# Shaping a helical binder for a Streptomyces albus DUF6086 protein

The site on the DUF6086 family protein of Streptomyces albus posed a problem of mixed chemistry. Its helices presented leucine, valine and phenylalanine side chains alongside polar and charged groups. A binder had to shield the former from water without burying the latter unpaired.

Target sequence: MGAIEEDECERDATDFPAFVETLLKQHRSSQHAVLRTLLEGFTGSAVVLLQRAGLERRAVEAASTEWPFWETRATRLSASMTR

Starting binder sequence: SALLSEEGYEELKEVVKLMVNFTERLVKKTGAKNEEEFEYLKNAIDEKIDRLQEAVKNEDDEEQAMVLADLNSLLNELALIGAEVFEEAEEEEQ

This is the structural model for those sequences.
């Protein structure tokens, strides 16, 4: 009886992984050092949240060659956030 | 100047809109707990965006740098609200 259909609703909303993917692509494509720096603060926190939720697959692809930078930044930031 | 062109400003403005709009949706999903702080941050961010536009137009690099530092600090505060709200939403889904 009664399978829960919760996963279906997540596909119809702007979800968090897609949002972070957009930010990572903007960072990769922008030639403005100021914008890249501003993105790094906000997006770093978002990457931590993706990693904690196990949802980082699309972010890895979106960051492309920049993923090591984000992984390092998220690791440092997560260590300073309540654990 | 090495800070922002008008084209750079427009790109930055669009990115900031994405950050604010997504955080707003998270805050509204979890209710009023963070809504007052979010509205304060949203209004402060809007003010800095307007000041940044004027500084870019006037080619005032010193004003640009000051406004950008303030904006970065506000966006980091916004990210913390988003993180708190996101973690609360995940707990409610369990």
């Amino acid at each position: 009886m009664g399978a829960i259909e919760e996963d279906e609703c997540e596909r119809d909303a702007t979800d968090f992984p897609a949002f972070v993917e957009t930010l990572l692509k903007q960072h990769r494509s922008s030639q403005h050092a100021v914008l890249r720096t501003l993105l790094e603060g906000f997006t770093g926190s978002a990457v931590v949240l993706l990693q904690r939720a196990g949802l980082e697959r699309r972010a890895v692809e979106a960051a492309s060659t920049e993923w090591p930078f984000w992984e390092t930044r998220a690791t440092r930031l997560s260590a300073s956030m309540t654990r | 100047s090495a800070l922002l062109s008008e084209e750079g400003y427009e790109e930055l403005k669009e990115v900031v809109k994405l950050m604010v709009n997504f955080t707003e949706r998270l805050v509204k999903k979890t209710g009023a707990k963070n809504e007052e702080e979010f509205e304060y941050l949203k209004n402060a961010i809007d003010e800095k965006i307007d000041r940044l536009q004027e500084a870019v137009k006037n080619e005032d690099d010193e004003e640009q740098a000051m406004v950008l530092a303030d904006l970065n600090s506000l966006l980091n505060e916004l990210a913390l609200i988003g993180a708190e709200v996101f973690e609360e939403a995940e707990e409610e889904e369990q």

The binder, a 94-residue miniprotein, met the site mainly through its first and third helices. Each step altered the incumbent, meaning the best design up to that point. Every structure, and every gain, loss or tie described here, was computed rather than measured.

## Step 1: E7D

Binder E7, in helix 1, formed a hydrogen bond with H32 in a target loop. The predicted affinity of the E7D variant was higher than that of the starting design, and it became the incumbent. Aspartate kept the negative charge but, being one methylene shorter, only grazed H32. The contacts did not explain the gain, though the hydrogen bond was evidently dispensable.

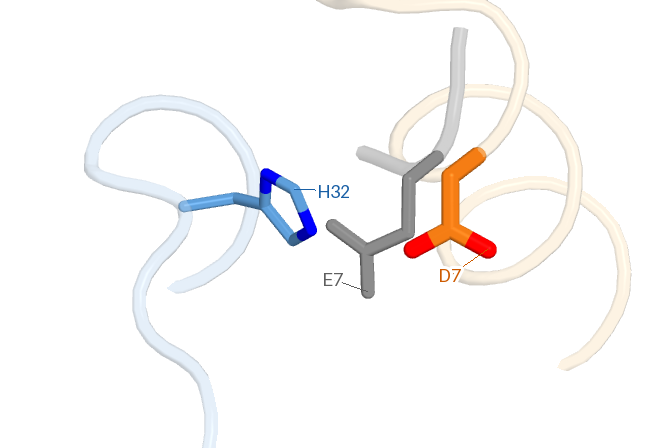
E7D beside target H32, with the old side chain gray, the new one orange and target residues blue, as in all the close-ups. Each close-up shows one of several predicted models, with close polar atoms joined by dashes; a bond that most other predictions lack is treated as absent in the text.

## Step 2: L75I

Binder L75, in helix 3, rested against target L38. With isoleucine there, affinity was predicted to rise, and the replacement was kept. I75 reached both L38 and F42 of the target, although binder L12 lost touch with L38. Moving the branch closer to the backbone probably fitted the same nonpolar volume more snugly against the two residues.

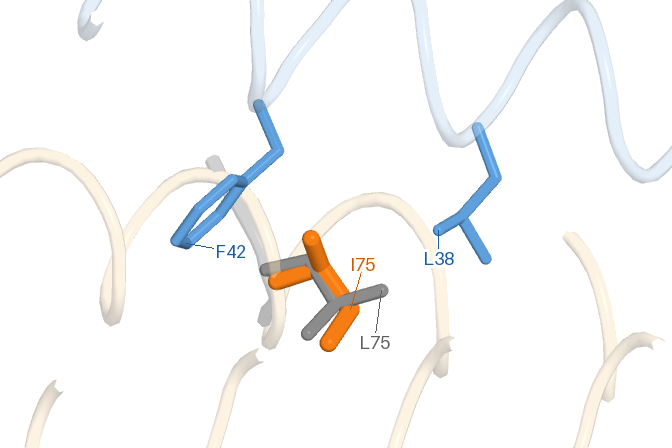
L75I with target L38 and F42.

## Step 3: L78K

Binder L78, a turn further along helix 3, lay against target F42. The L78K variant was predicted to associate less readily than the incumbent and was dropped. Lysine found no steady partner, and contacts around target L38 were reshuffled, with binder M19 and L71 losing hold as L12, N72 and N76 engaged. A charged, water-seeking tip was presumably poor cover for an aromatic ring.

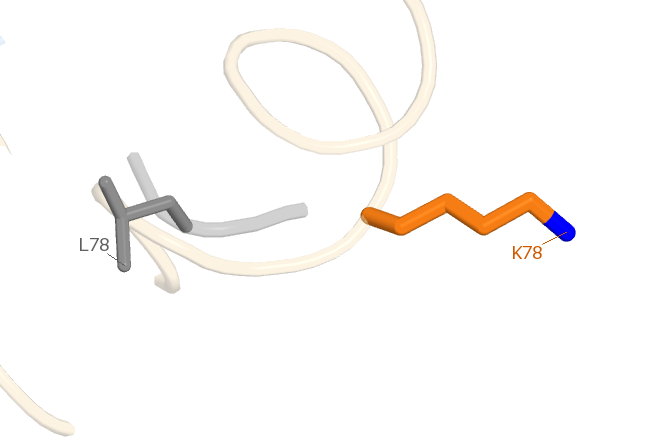
L78K, with the old binder laid onto the new pose and no target residue near enough to draw.

## Step 4: R25K

Binder R25, in helix 1, donated a hydrogen bond to the backbone of target A13. With R25K in place, computed binding stayed about level, so the incumbent stood. Lysine preserved the charge but made no lasting contact. The bond probably contributed little, as is common where water can take over as partner.

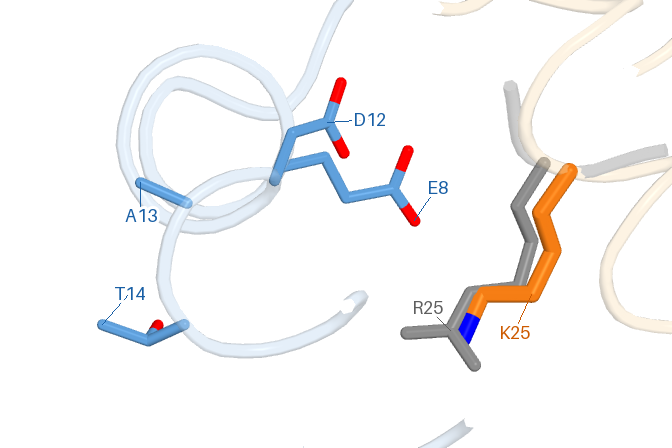
R25K near target E8, D12, A13 and T14.

## Step 5: A83F

The methyl group of binder A83, in helix 3, touched target L49. As for A83F, the binder ended up binding worse in the model, and alanine stayed. The ring reached target V48, L49 and M81, while binder E87 lost its packing against L49. Despite its wider reach, phenylalanine may have crowded a place where the helices sat close together.

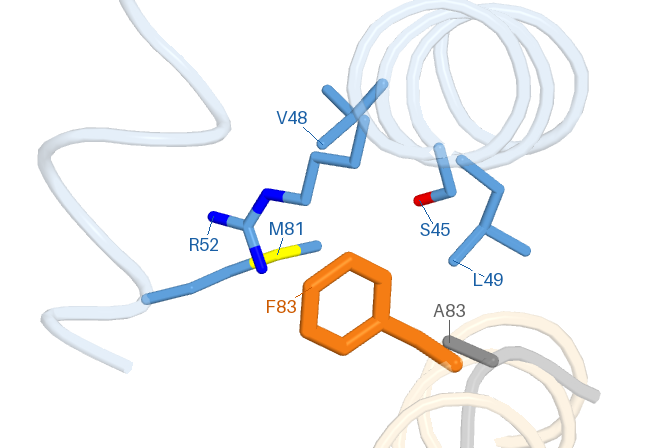
A83F among target S45, V48, L49, R52 and M81.

## Step 6: L26D

Binder L26, in helix 1, only brushed target T14. On the prediction, L26D would make binding weaker, and it was set aside. Aspartate had no steady target contact, while binder L12 regained target L38. These changes hardly explained the loss; aspartate's low helix propensity, or repulsion from the target's nearby acidic stretch, might have contributed.

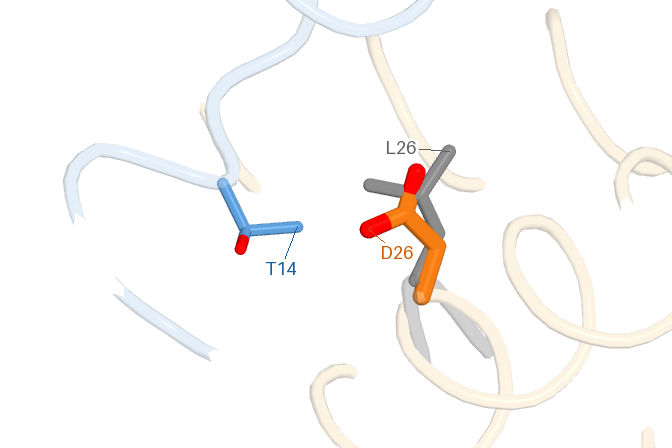
L26D beside target T14.

## Step 7: F22A and L78A

Binder F22, in helix 1, lay against target T14, D15, F16 and F19, while binder L78 covered target F42. The double variant's predicted affinity was far lower than the incumbent's, and it was discarded. No reliable bound arrangement emerged. Trimming both side chains to methyl groups probably left the target's aromatic patch uncovered, but the loss could not be apportioned between them.

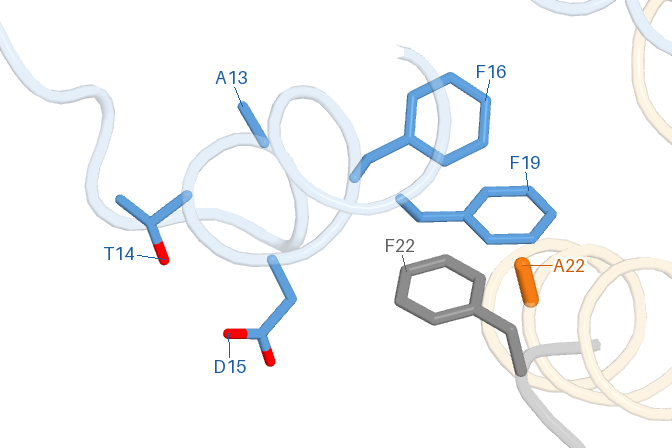
F22A, one of the paired replacements, with target A13, T14, D15, F16 and F19.

## Step 8: L71W

Binder L71, in helix 3, was among the side chains gathered around target L38. Were the binder to carry L71W, its affinity was expected to fall steeply, so leucine remained. Tryptophan made no steady contact with the target. Its rigid double ring apparently could not use the space that leucine had filled.

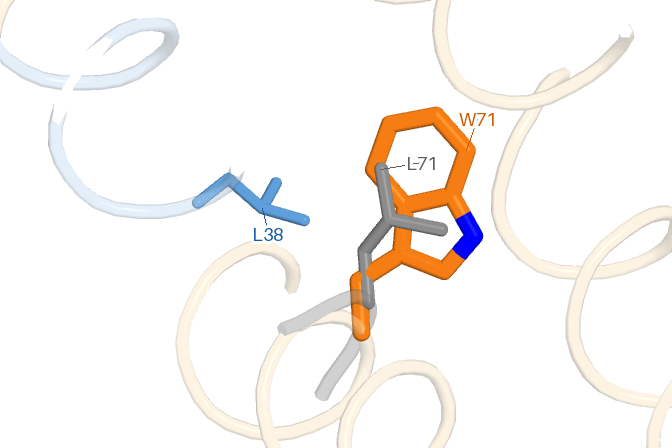
L71W near target L38.

## Step 9: L12R

Binder L12, in helix 1, sat against target L35. The L12R variant was predicted to associate far less readily than the incumbent and was rejected. The complex could not be modelled with confidence, leaving no new contacts to interpret. A likely cause was the cost of placing a charged guanidinium group against a leucine-rich surface.

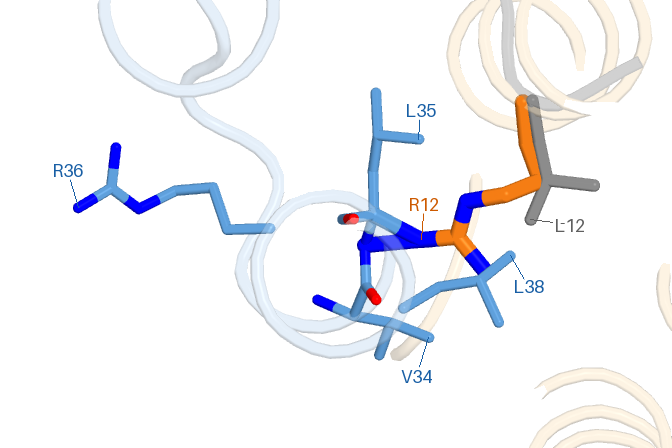
L12R with target V34, L35, R36 and L38.

## Step 10: K29T

Binder K29, in helix 1, made only glancing contact with target E10 and T14. With K29T in place, predicted binding held roughly steady, and the incumbent was retained. Threonine just brushed target D12. Although lysine lay near acidic groups, its charge seemed to have added little.

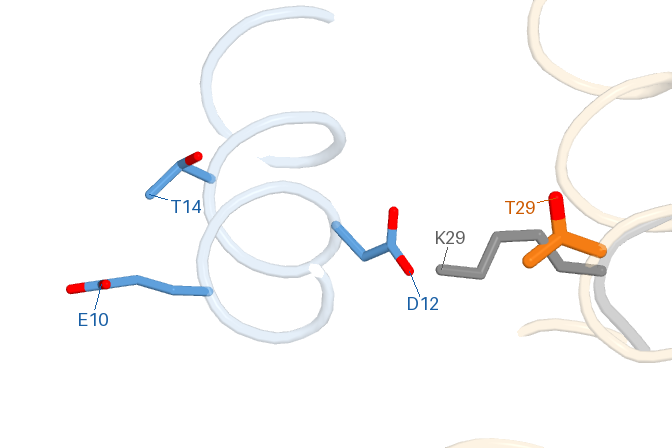
K29T near target E10, D12 and T14.

## Step 11: M19F and L71A

Binder M19, in helix 1, nestled among target L23, L38, L39 and F42, and binder L71 also touched L38. With both replaced, the binder ended up binding far worse in the model, and neither change was kept. The new phenylalanine met only target F19 and F42, alanine had no steady partner, and binder L78 lost F42. Both positions had given up target L38, a plausible cause, though this step could not separate their effects.

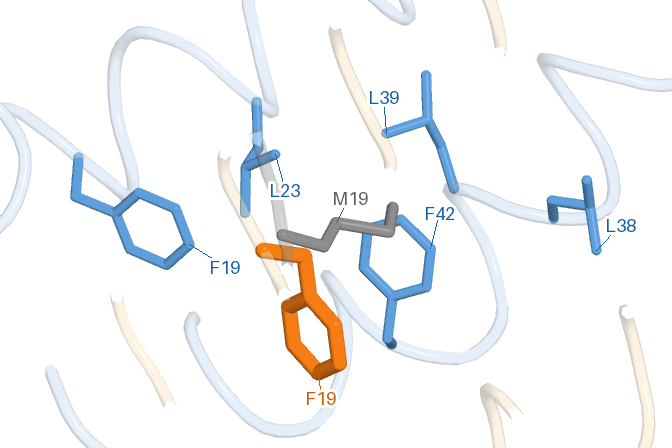
M19F, one of the paired replacements, among target F19, L23, L38, L39 and F42.

## Step 12: K29H

Binder K29 still lay in light contact with target E10 and T14. On the prediction, K29H would make binding little different, so lysine stayed. Like threonine, histidine merely grazed target D12. Three dissimilar side chains had performed alike, suggesting a tolerant position at the rim.

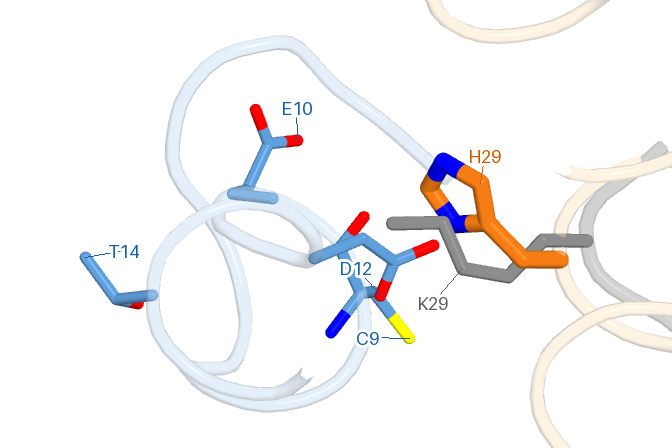
K29H near target C9, E10, D12 and T14.

## Step 13: E87H

Binder E87, in helix 3, formed a salt bridge with target R52 and leaned on target L49. The computed affinity of the E87H variant was lower than the incumbent's, and glutamate was retained. Histidine kept neither contact. Lacking a negative charge, it probably could not replace the carboxylate as a partner for arginine.

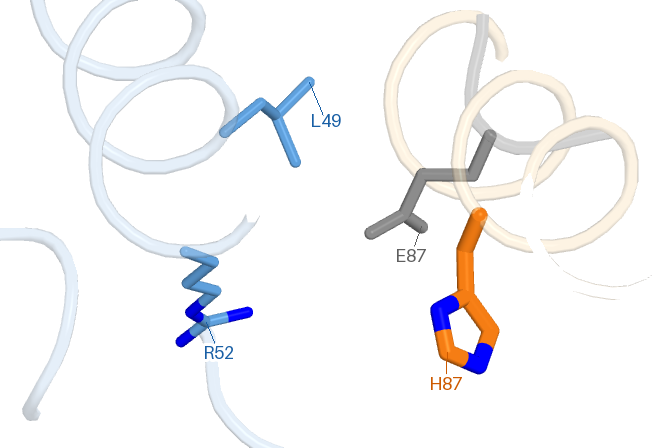
E87H with target L49 and R52.

## Step 14: V15Y

Binder V15, in helix 1, fitted against target Q26, L35 and L39. Were the binder to carry V15Y, its affinity was predicted to fall sharply, and the variant was dropped. Tyrosine kept those partners, added target L23 and hydrogen-bonded to the backbone of target Q26 and H27. However, binder M19 and L71 lost target L38, and binder L68 lost target V34. Although binder L12 and N72 picked up L38, the bulky ring seemed to have levered its neighbors out of place.

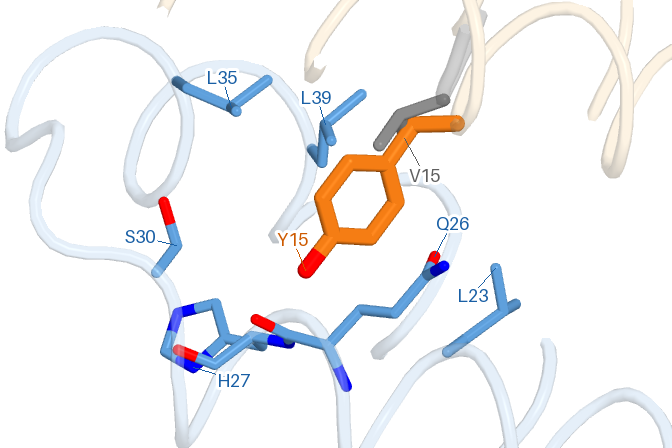
V15Y among target L23, Q26, H27, S30, L35 and L39.

## Step 15: E11R and N76Q

Binder E11, in helix 1, hydrogen-bonded to target S30 and H32 and rested on target L35; binder N76, in helix 3, skimmed target G41 and F42. The double variant was predicted to associate far less readily than the incumbent and was not kept. Arginine only grazed target Q26, S29, S30 and L35, and glutamine only G41. Reversing the charge and losing the hydrogen bonds at position 11 offered the likelier explanation, but neither replacement was tested alone.

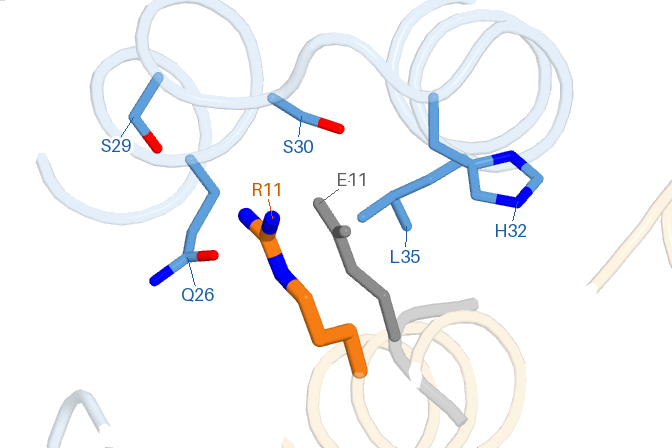
E11R, one of the paired replacements, near target Q26, S29, S30, H32 and L35.

## Step 16: I75W

Binder I75 spanned target L38 and F42. With I75W in place, computed binding fell markedly, so isoleucine stayed. Tryptophan kept both partners and added target L39, but binder V15 lost target L35, and binder M19 shifted from target L23 and L38 toward F19. A new salt bridge between binder R25 and target D12 did not compensate. The position apparently suited a compact side chain that left room for helix 1.

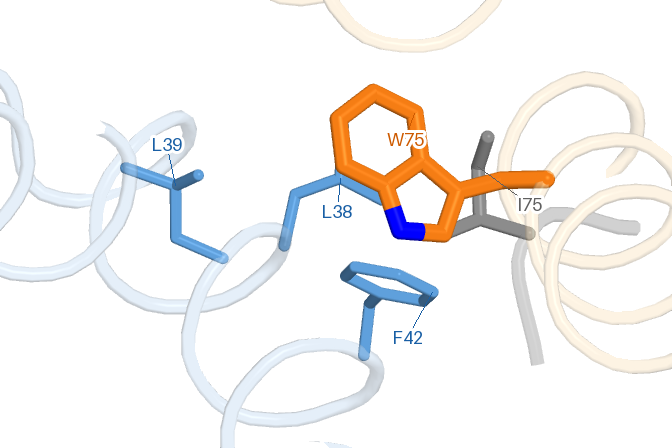
I75W with target L38, L39 and F42.

## Step 17: M19F

Binder M19, bridging target L23, L38, L39 and F42, was now replaced on its own. The binder ended up binding far worse in the model, and methionine remained. Phenylalanine again touched only target F19 and F42. Binder L71 and I75 lost target L38 and binder L78 lost F42, while other residues formed substitute contacts. A rigid ring probably could not follow a recess that flexible methionine fitted. M19F thus sufficed for a large predicted loss, leaving the effect of L71A in step 11 unresolved.

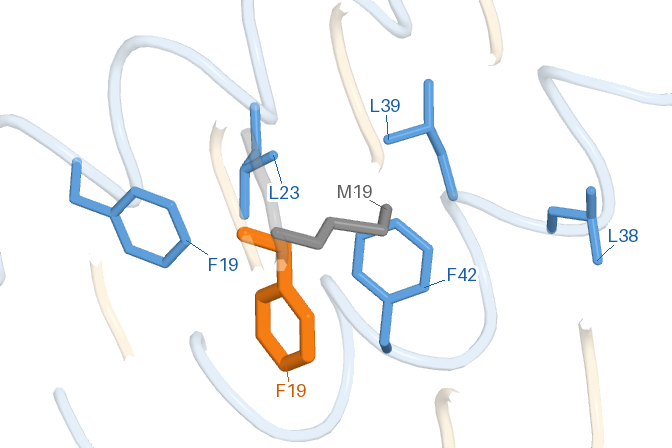
M19F alone, among target F19, L23, L38, L39 and F42.

## Step 18: L80P and G82L

Binder L80 and G82, both in helix 3, had no steady target contacts. On the prediction, L80P with G82L would make binding stronger, and the pair entered the incumbent. L82 settled against target F16 and F42, while P80 remained without a partner. Leucine plausibly filled a gap left by glycine, and proline, which often bends helices, may have altered the backbone. Neither could be credited separately.

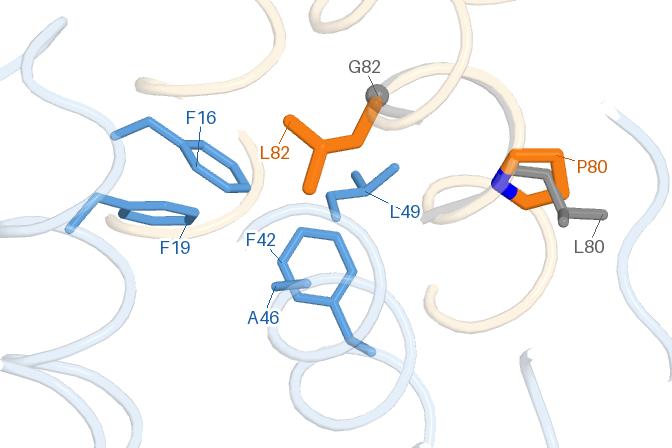
G82L and L80P, with target F16, F19, F42, A46 and L49.

## The design with E7D, L75I, L80P and G82L

The best design overall carried these four replacements. It was predicted to bind far better than the starting design, and its interface was modelled with confidence.

Final binder sequence: SALLSEDGYEELKEVVKLMVNFTERLVKKTGAKNEEEFEYLKNAIDEKIDRLQEAVKNEDDEEQAMVLADLNSLINELAPILAEVFEEAEEEEQ

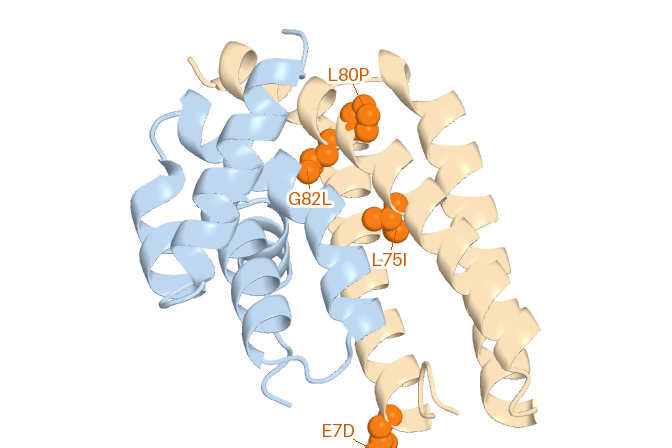
The final complex, with the target pale blue, the binder pale orange and the side chains that differ from the start as orange spheres.

## What the target wanted

The predictions favored a continuous, closely fitted nonpolar face. Binder L12, V15, M19, L71 and I75 covered the target's L35, L38 and L39, with a small side chain preferred at 15, a flexible one at 19 and compact branched ones at 71 and 75. Binder F22, L78, L82 and F86 supplied hydrophobic cover for the target's F16, F19 and F42, while a small residue suited binder position 83, opposite target L49.

Among the binder's polar positions, the predictions favored aspartate at 7, glutamate at 87 to pair with target R52 and, less certainly, glutamate at 11 beside target S30. Positions 25 and 29 tolerated the replacements tried. The changes to avoid were charges at binder positions 12, 26 and 78, trimming 22 and 78 together, and aromatic rings at 15, 19, 71, 75 and 83, where any new contacts came at the expense of existing packing.